Researcher: The target is a DUF3892 domain-containing protein from Chloroflexota.

Target sequence: MTVHLPQPEYRDAPRPRHWSRQSQPIAPAEILVDRLQNGWILGKVVKCQRYEYGPGRSVNIYHFTLTSNGETTQIPVHSNPVVRRLIHENNLQIVPLD

Starting nanobody, numbered sequentially along the chain: QVQLQESGGGLVQPGGSLRLSCAASGFTSSISAMGWFRQAPGKEREFVAASSSIFGTTNYADSVKGRFTISTDNAKNTVYLQMNSLNSGDTAVYYCAADGGFGYRVRFEDAYAYWGQGTQVTVSS

Predicted complex (target, then binder):
């Protein structure tokens, strides 16, 4: 029998509950996680933006669409293992950001 | 099919501790979240705690944070809820729940496809 029970991989730590695009154009991934765990609905399409910050140095930035009570917002986060797992586990469609 | 059976409930004094267990069986796919909910007489069922493999996190209701701990023992296919510093407000039937996979709304009942029968916890002096 393969054991598939969920286990926490990280210690409990306070997570930020606020993010402002004007002061921090890329959100901490914890903002995305907090919103999703508190009832925001994840859109099925994720827009991928490649961001180059040096020669041979680039990172993918994923723009997630979240909705709650008719309100829709976009949360840009750096690619990281949590974000990539979210995309994979929920079969989200990745498209280029225009 | 996934079946969940809770145990470990009982009568305890205020300030005391209990450990609830939830034995899981019948897996056909990965479970991405396990949660505990509770329902006091005459009240709606409310979220208590959850563990998520997608996020690698635990989540707790504010009323239990710092007192309750969710954990797992994969060798026994069992999820635990360690409940410390119990008070009368913790009296309820406690339910274990598991999602059907790919869930992220861990604080909400509709994220969970499978439910146990519940175990009674009574805190009285």
């Amino acid at each position: 029998m393969t054991v598939h029970l969920p286990q926490p991989e990280y210690r409990d730590a306070p997570r930020p509950r606020h993010w402002s695009r004007q002061s921090q154009p890329i959100a901490p991934a914890e903002i995305l996680v907090d919103r999703l765990q508190n009832g925001w609905i994840l859109g099925k399409v994720v827009k991928c933006q490649r961001y180059e910050y040096g020669p041979g140095r680039s990172v993918n930035i994923y723009h997630f669409t979240l909705t709650s009570n008719g309100e829709t917002t976009q949360i840009p986060v750096h690619s990281n293992p949590v974000v990539r797992r979210l995309i994979h586990e929920n079969n989200l469609q990745i498209v280029p950001l225009d | 099919q996934v079946q969940l059976q809770e145990s470990g409930g009982g009568l305890v004094q205020p300030g005391g501790s209990l450990r609830l267990s939830c034995a899981a069986s019948g897996f056909t796919s990965s479970i991405s979240a396990m949660g505990w909910f509770r329902q006091a007489p005459g009240k709606e069922r409310e979220f208590v705690a959850a563990s998520s493999s997608i996020f690698g996190t635990t989540n707790y209701a504010d009323s239990v944070k710092g007192r309750f701990t969710i954990s797992t023992d994969n060798a026994k296919n069992t999820v635990y809820l360690q409940m410390n510093s119990l008070n009368s407000g913790d009296t309820a039937v406690y339910y274990c729940a598991a999602d059907g996979g790919f869930g992220y709304r861990v604080r909400f009942e509709d994220a969970y496809a499978y439910w146990g029968q519940g175990t009674q916890v009574t805190v009285s002096s």

Modeller: All structures and outcomes here are computed predictions, with nothing measured in a laboratory.

Researcher: What happens to binding when the nanobody carries Ser30Thr in CDR1 and Val106Ile in CDR3?

Modeller: The starting design has no reliable placement on the target, so neither old residue has known partners. Predicted binding deteriorates. Each change adds a little bulk, but this candidate also lacks a dependable pose, leaving the drop unexplained.

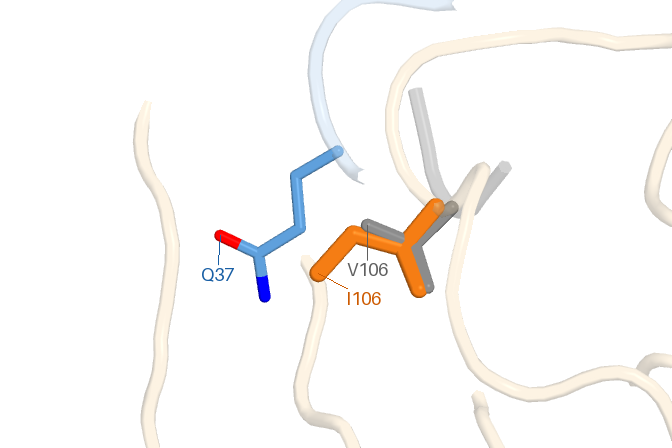
Val106Ile is shown with target Gln37, with the old side chain gray, the new one orange and target residues blue. Throughout, dashed lines are the polar contacts of just the one model drawn; some don't hold up in repeat predictions, and the text doesn't count them.

Researcher: Identify the impact of Phe108Ile, in CDR3.

Modeller: Phe108 has no established contacts in the starting design. Modelled binding strength decreases. With the ring replaced by a branched chain, the placement stays too uncertain to say why.

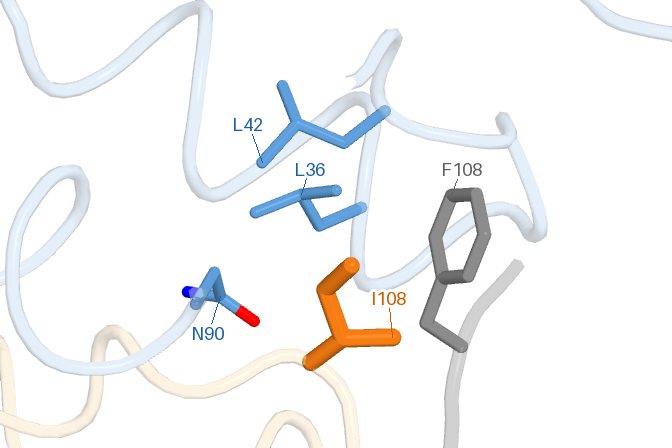
Phe108Ile is shown with target Leu36, Leu42 and Asn90.

Researcher: Would Tyr104Gln with Phe108Arg leave binding unaffected?

Modeller: Neither CDR3 ring has a known partner yet. No, binding is expected to drop, again without a trustworthy pose. Losing aromatic surface may matter, but the two changes cannot be separated.

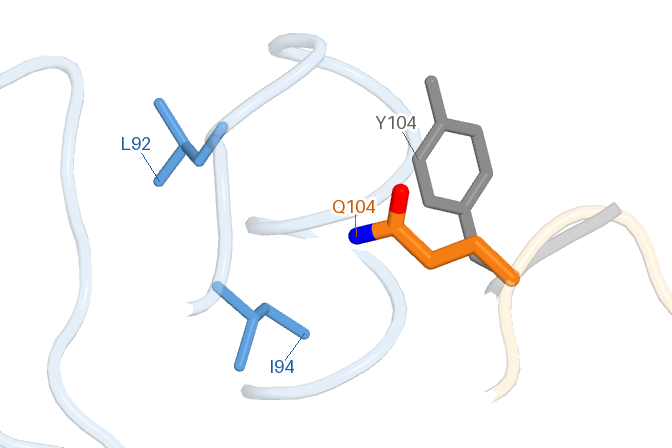
Tyr104Gln is shown with target Leu92 and Ile94.

Researcher: What happens with Ser52Arg, in CDR2?

Modeller: Ser52 has no assignable contacts. Predicted binding deteriorates. The long, positive side chain brings no settled pose, so there is no structural explanation.

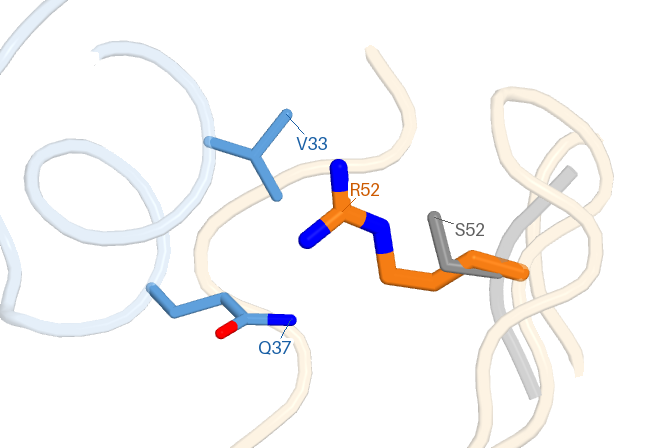
Ser52Arg is shown with target Val33 and Gln37.

Researcher: Identify the impact of Ile54Gln, in the same loop.

Modeller: Ile54's partners are also unknown. Computed binding strength decreases, and the placement remains uncertain. The position may prefer a less polar side chain. The starting design is still the incumbent.

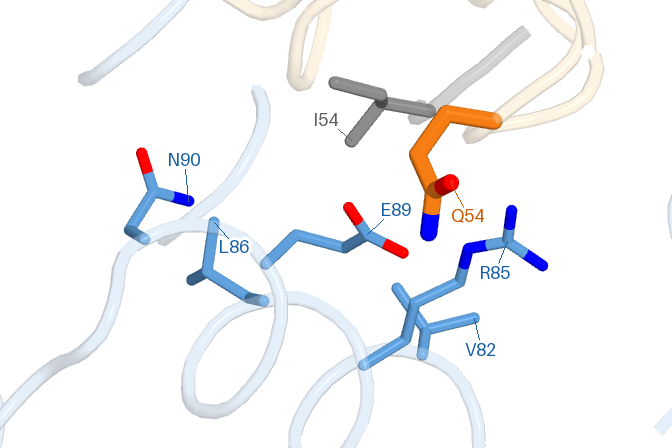
Ile54Gln is shown with target Val82, Arg85, Leu86, Glu89 and Asn90.

Researcher: Would Ser52His with Ile54Tyr leave binding unaffected?

Modeller: Both old residues lack defined contacts. No, predicted binding rises greatly, and a credible pose appears. His52 only grazes target Gln37. Tyr54 lies against target Val82 and Arg85 and hydrogen-bonds to the backbone of Pro81. Tyrosine offers a broad ring and a polar tip, which plausibly suit this partly greasy helix, though neither change is isolated. Both carry forward in the new incumbent.

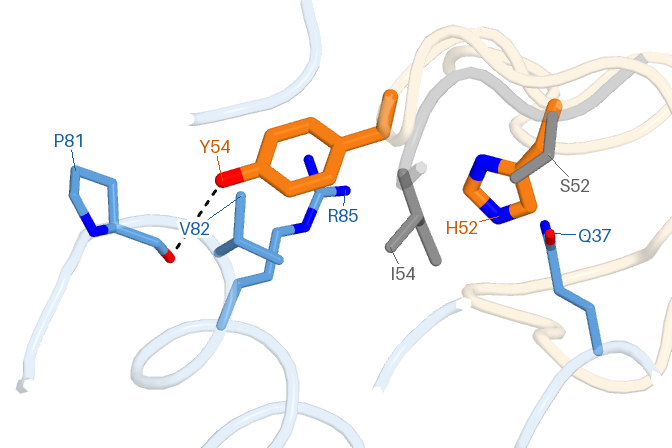
Ile54Tyr and Ser52His are shown with target Gln37, Pro81, Val82 and Arg85.

Researcher: What happens with Ser32Glu in CDR1 and Phe55Leu in CDR2?

Modeller: Ser32 has no lasting target contact, while Phe55 rests on target Val33, Gln37 and Val82. Predicted binding deteriorates sharply, and the pose becomes unreliable. Leucine may fill the ring's space poorly, the added negative charge may be unwelcome, or both.

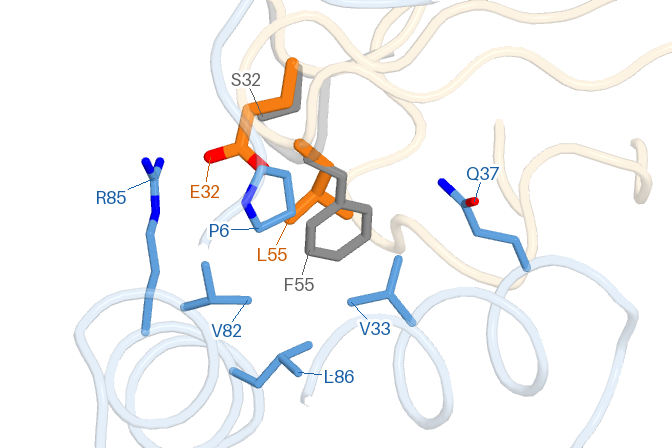
Phe55Leu and Ser32Glu are shown with target Pro6, Val33, Gln37, Val82, Arg85 and Leu86.

Researcher: Identify the impact of Gly101Lys, in CDR3.

Modeller: Gly101 makes no steady contact with the target. Modelled binding strength increases, so this candidate becomes the incumbent. Lys101 finds no steady partner either. The pose shifts, and binder Arg105 comes away from target Ile41. The contacts do not explain the gain, although replacing glycine could restrain the loop.

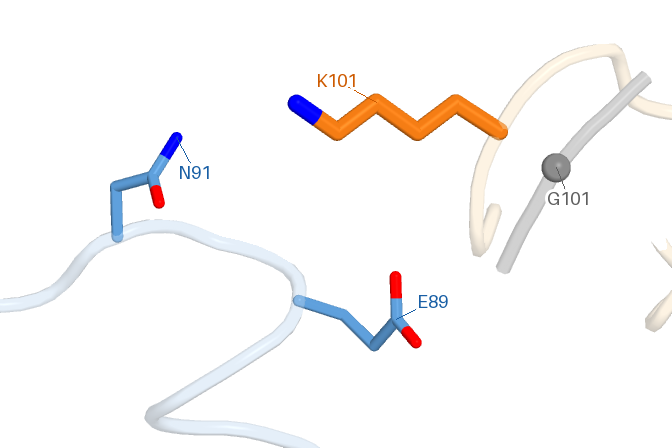
Gly101Lys is shown with target Glu89 and Asn91.

Researcher: Would Ser32Lys leave binding unaffected?

Modeller: Ser32 still has no regular partner. No, binding is predicted to rise, and the change is kept. Lys32 lies against target Glu89 and forms a salt bridge with it. Binder Tyr54 trades its Pro81 hydrogen bond and Val82 contact for target Leu86 and Glu89. Binder Phe55 also reaches Leu86, while binder Phe102 leaves target Arg85. Charge pairing probably drives the gain, which would also fit the earlier decline of the candidate carrying glutamate here.

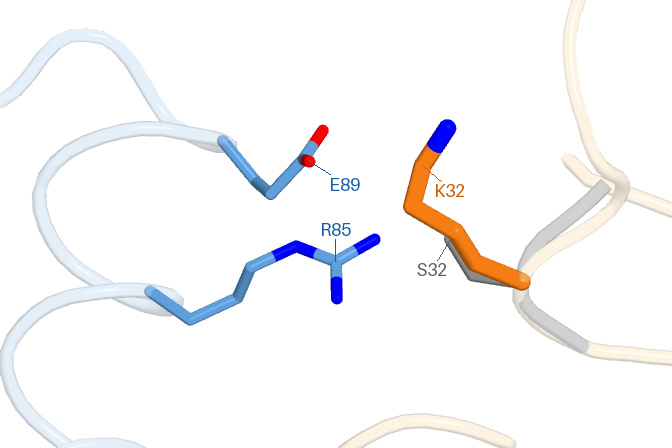
Ser32Lys is shown with target Arg85 and Glu89.

Researcher: What happens with Ser53Asp, in CDR2?

Modeller: Ser53 lightly brushes target His4 and Pro6. Predicted binding deteriorates greatly. Asp53 forms a salt bridge with target Arg85, and binder Ser30 meets His4. However, binder Lys32, Tyr104 and Arg105 lose their packing against target Glu89, Ile41 and Gly39, respectively. The new charge pair seems to come at the expense of the fit elsewhere.

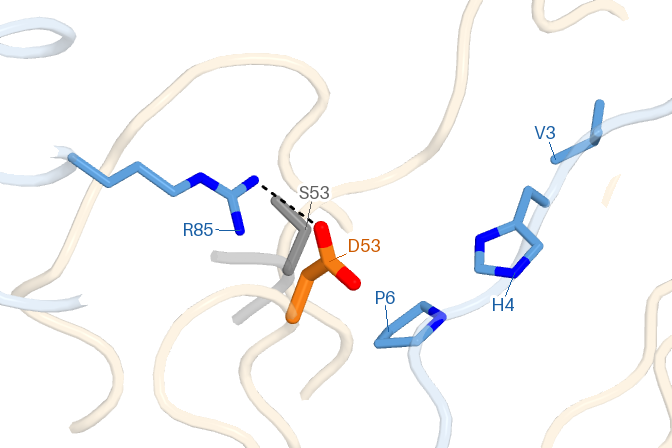
Ser53Asp is shown with target Val3, His4, Pro6 and Arg85.

Researcher: Identify the impact of Ser53Trp.

Modeller: It replaces the same serine beside target His4 and Pro6. Computed binding strength decreases greatly. Trp53 finds no stable partner, and the pose shifts. Binder Lys32 loses target Glu89 and ends up near the like-charged Arg85, while binder Tyr54 loses target Leu86. Binder Phe102 gains contact with Arg85 and Glu89, evidently without compensating. Both results suggest that position 53 is best left small and neutral.

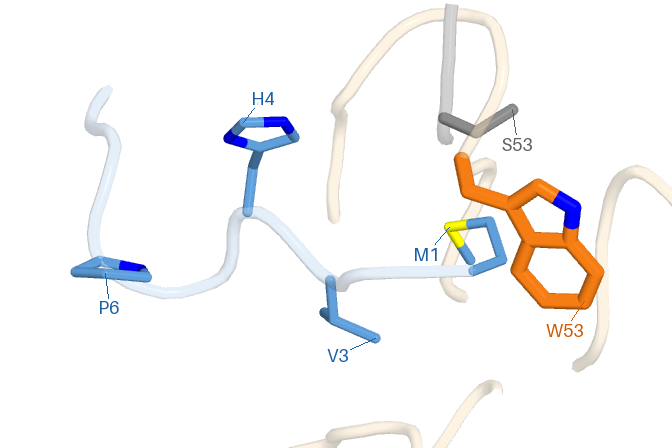
Ser53Trp is shown with target Met1, Val3, His4 and Pro6.

Researcher: Would Phe55Tyr leave binding unaffected?

Modeller: Phe55 now nestles among target Val33, Gln37, Val82 and Leu86. No, predicted binding drops steeply, and no dependable pose remains. Tyrosine adds only a hydroxyl, but this mostly hydrophobic patch may offer it neither room nor a hydrogen-bond partner.

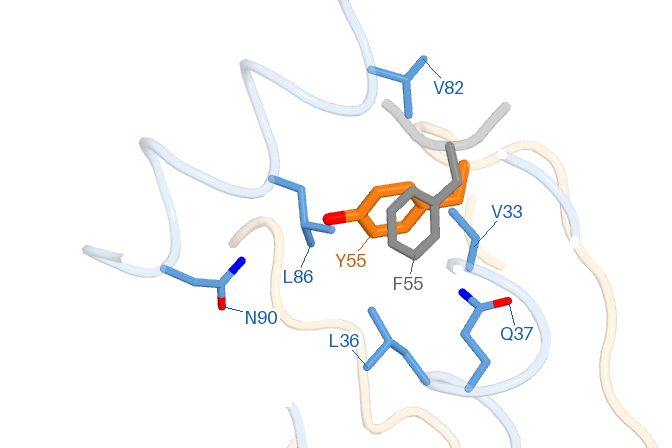
Phe55Tyr is shown with target Val33, Leu36, Gln37, Val82, Leu86 and Asn90.

Researcher: What happens with Arg105Leu, in CDR3?

Modeller: In the incumbent, Arg105 touches target Gly39, is back against Ile41, and hydrogen-bonds to the Gly39 backbone. Predicted binding deteriorates greatly, and the placement becomes uncertain. Leucine is shorter and its side chain cannot donate a hydrogen bond, so it probably cannot hold this target loop as arginine does.

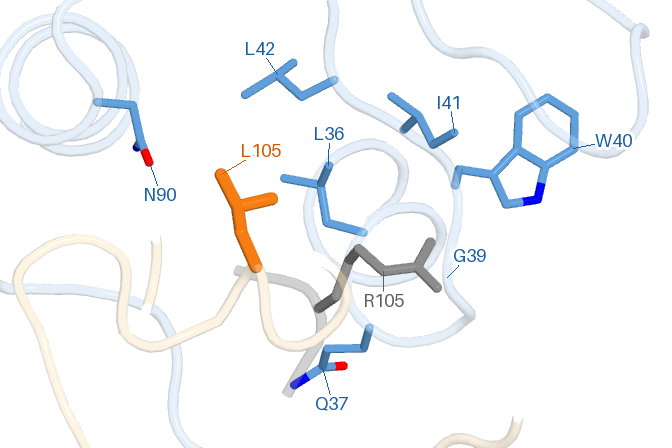
Arg105Leu is shown with target Leu36, Gln37, Gly39, Trp40, Ile41, Leu42 and Asn90.

Researcher: Identify the impact of Gly56Asp, in CDR2.

Modeller: Gly56 has no persistent target contact. Modelled binding strength decreases. Asp56 has none either, so contacts give no explanation. Glycine may allow a backbone shape that helps position its neighbour, Phe55.

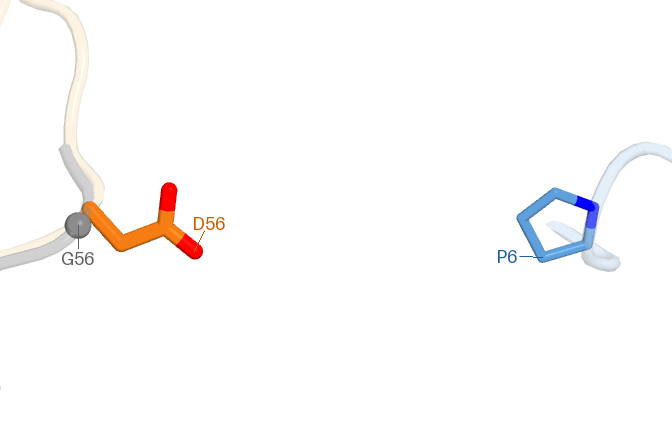
Gly56Asp is shown with target Pro6.

Researcher: Would Phe55Pro leave binding unaffected?

Modeller: It removes the ring lying against target Val33, Gln37, Val82 and Leu86. No, binding is expected to fall heavily, and the pose is no longer credible. Proline covers much less surface and constrains the backbone. Together with the tyrosine result, this suggests the patch needs a large, wholly nonpolar side chain.

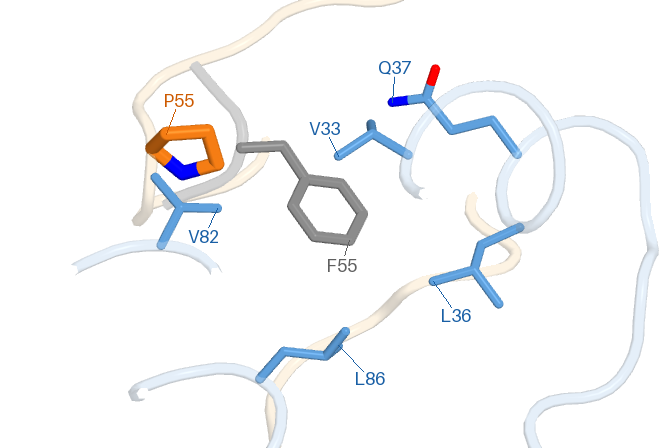
Phe55Pro is shown with target Val33, Leu36, Gln37, Val82 and Leu86.

Researcher: What happens with Tyr104Ser?

Modeller: Tyr104 sits against target Leu36, Ile41, Leu42 and Asn90, and hydrogen-bonds to the Leu42 backbone. Predicted binding deteriorates greatly, with no reliable pose. Serine keeps a hydroxyl, but probably lacks both the reach for that bond and the surface to cover the hydrophobic residues.

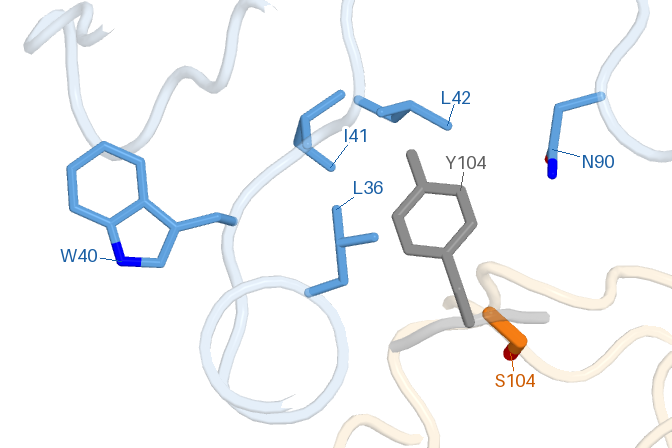
Tyr104Ser is shown with target Leu36, Trp40, Ile41, Leu42 and Asn90.

Researcher: Identify the impact of Phe55Leu with Tyr104Ile.

Modeller: Phe55 covers the target patch around Val33 and Val82, and Tyr104 the one around Leu36 and Leu42. Computed binding strength decreases greatly, and the placement is unresolved. Both replacements are hydrophobic, which suggests that greasiness alone cannot substitute for ring shape and tyrosine's hydrogen bonding. Their separate effects are unknown.

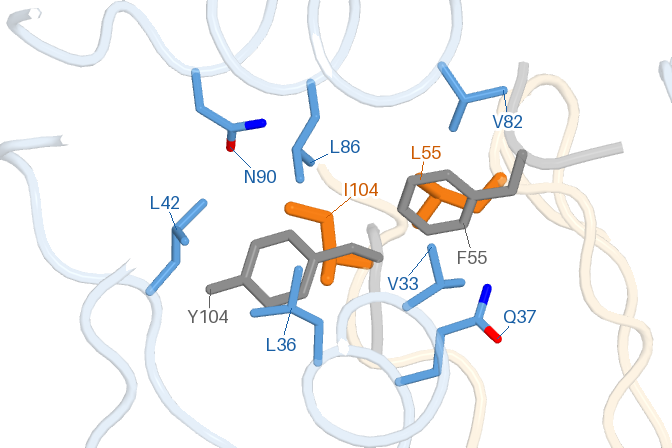
Tyr104Ile and Phe55Leu are shown with target Val33, Leu36, Gln37, Leu42, Val82, Leu86 and Asn90.

Researcher: Would Thr57Ser in CDR2 with Phe108Leu leave binding unaffected?

Modeller: Thr57 hydrogen-bonds to target Gln37, and Phe108 leans on target Asn38 and Gly39. No, predicted binding drops sharply, leaving no trustworthy pose. Serine may hold the hydroxyl less firmly, and leucine lacks a flat face to lay against the target. Either could be responsible.

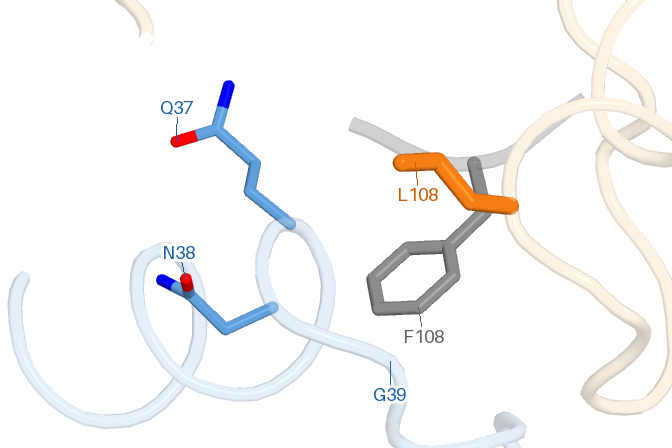
Phe108Leu is shown with target Gln37, Asn38 and Gly39.

Researcher: What happens with Lys32Gly and Phe102Ala?

Modeller: Lys32 makes the salt bridge to target Glu89, and Phe102, in CDR3, touches target Ile41. Predicted binding deteriorates greatly, and the pose becomes doubtful. Stripping these side chains presumably removes both the charge pair and a hydrophobic contact, though the loss cannot be divided between them.

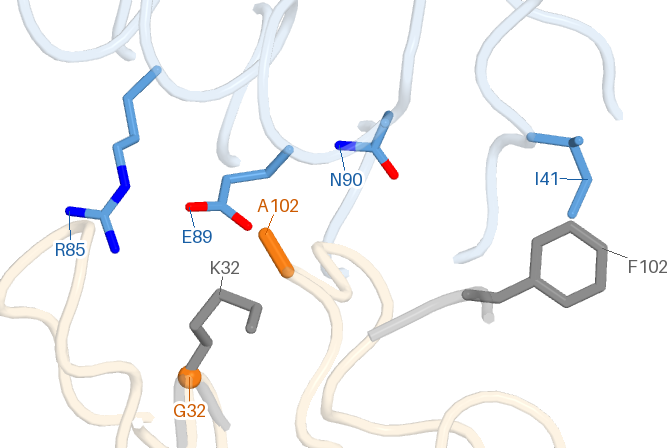
Phe102Ala and Lys32Gly are shown with target Ile41, Arg85, Glu89 and Asn90.

Researcher: Which design is best overall?

Modeller: The incumbent carrying Ser32Lys, Ser52His, Ile54Tyr and Gly101Lys. Its predicted binding is far better than the starting design's, although confidence in the interface is only moderate.

Final sequence: QVQLQESGGGLVQPGGSLRLSCAASGFTSSIKAMGWFRQAPGKEREFVAASHSYFGTTNYADSVKGRFTISTDNAKNTVYLQMNSLNSGDTAVYYCAADGKFGYRVRFEDAYAYWGQGTQVTVSS

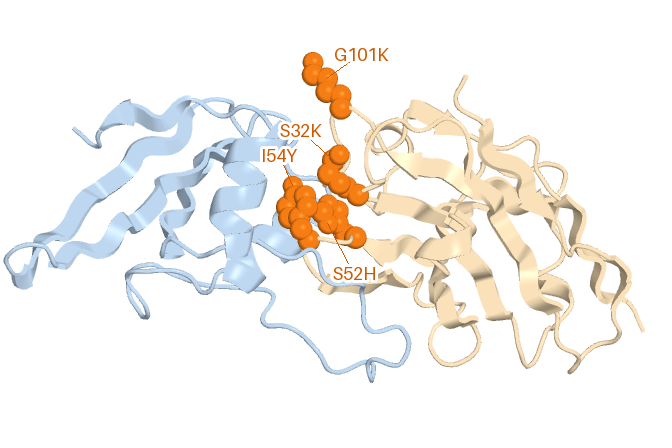
The final complex shows the target in pale blue and the binder in pale orange, with side chains that differ from the start as orange spheres.

Researcher: What does this target want from a binder?

Modeller: The predictions favor aromatic rings on the hydrophobic surface of two target helices and an adjoining loop. Binder position 55 wants phenylalanine against target Val33, Val82 and Leu86. Position 104 wants tyrosine, covering target Leu36, Ile41 and Leu42 while bonding to the backbone. Tyr54, favored together with His52, lies along target Arg85, Leu86 and Glu89. Phe102 against target Ile41 and Phe108 against target Asn38 and Gly39 also look worth keeping, on less direct evidence.

Around these rings, the predictions favor lysine at 32 to pair with target Glu89, and arginine at 105 to reach the target's Gly39 backbone. Lysine at 101 helps without a clear contact. Binder Thr57 and Asn59 hydrogen-bond to target Gln37, and binder Arg107 to target Asn38, though none is changed in isolation.

The predictions argue against shrinking the contacting rings, adding a hydroxyl at 55, placing bulk or negative charge at 53, or putting aspartate at 56. A new salt bridge appears worthwhile only when the surrounding fit survives.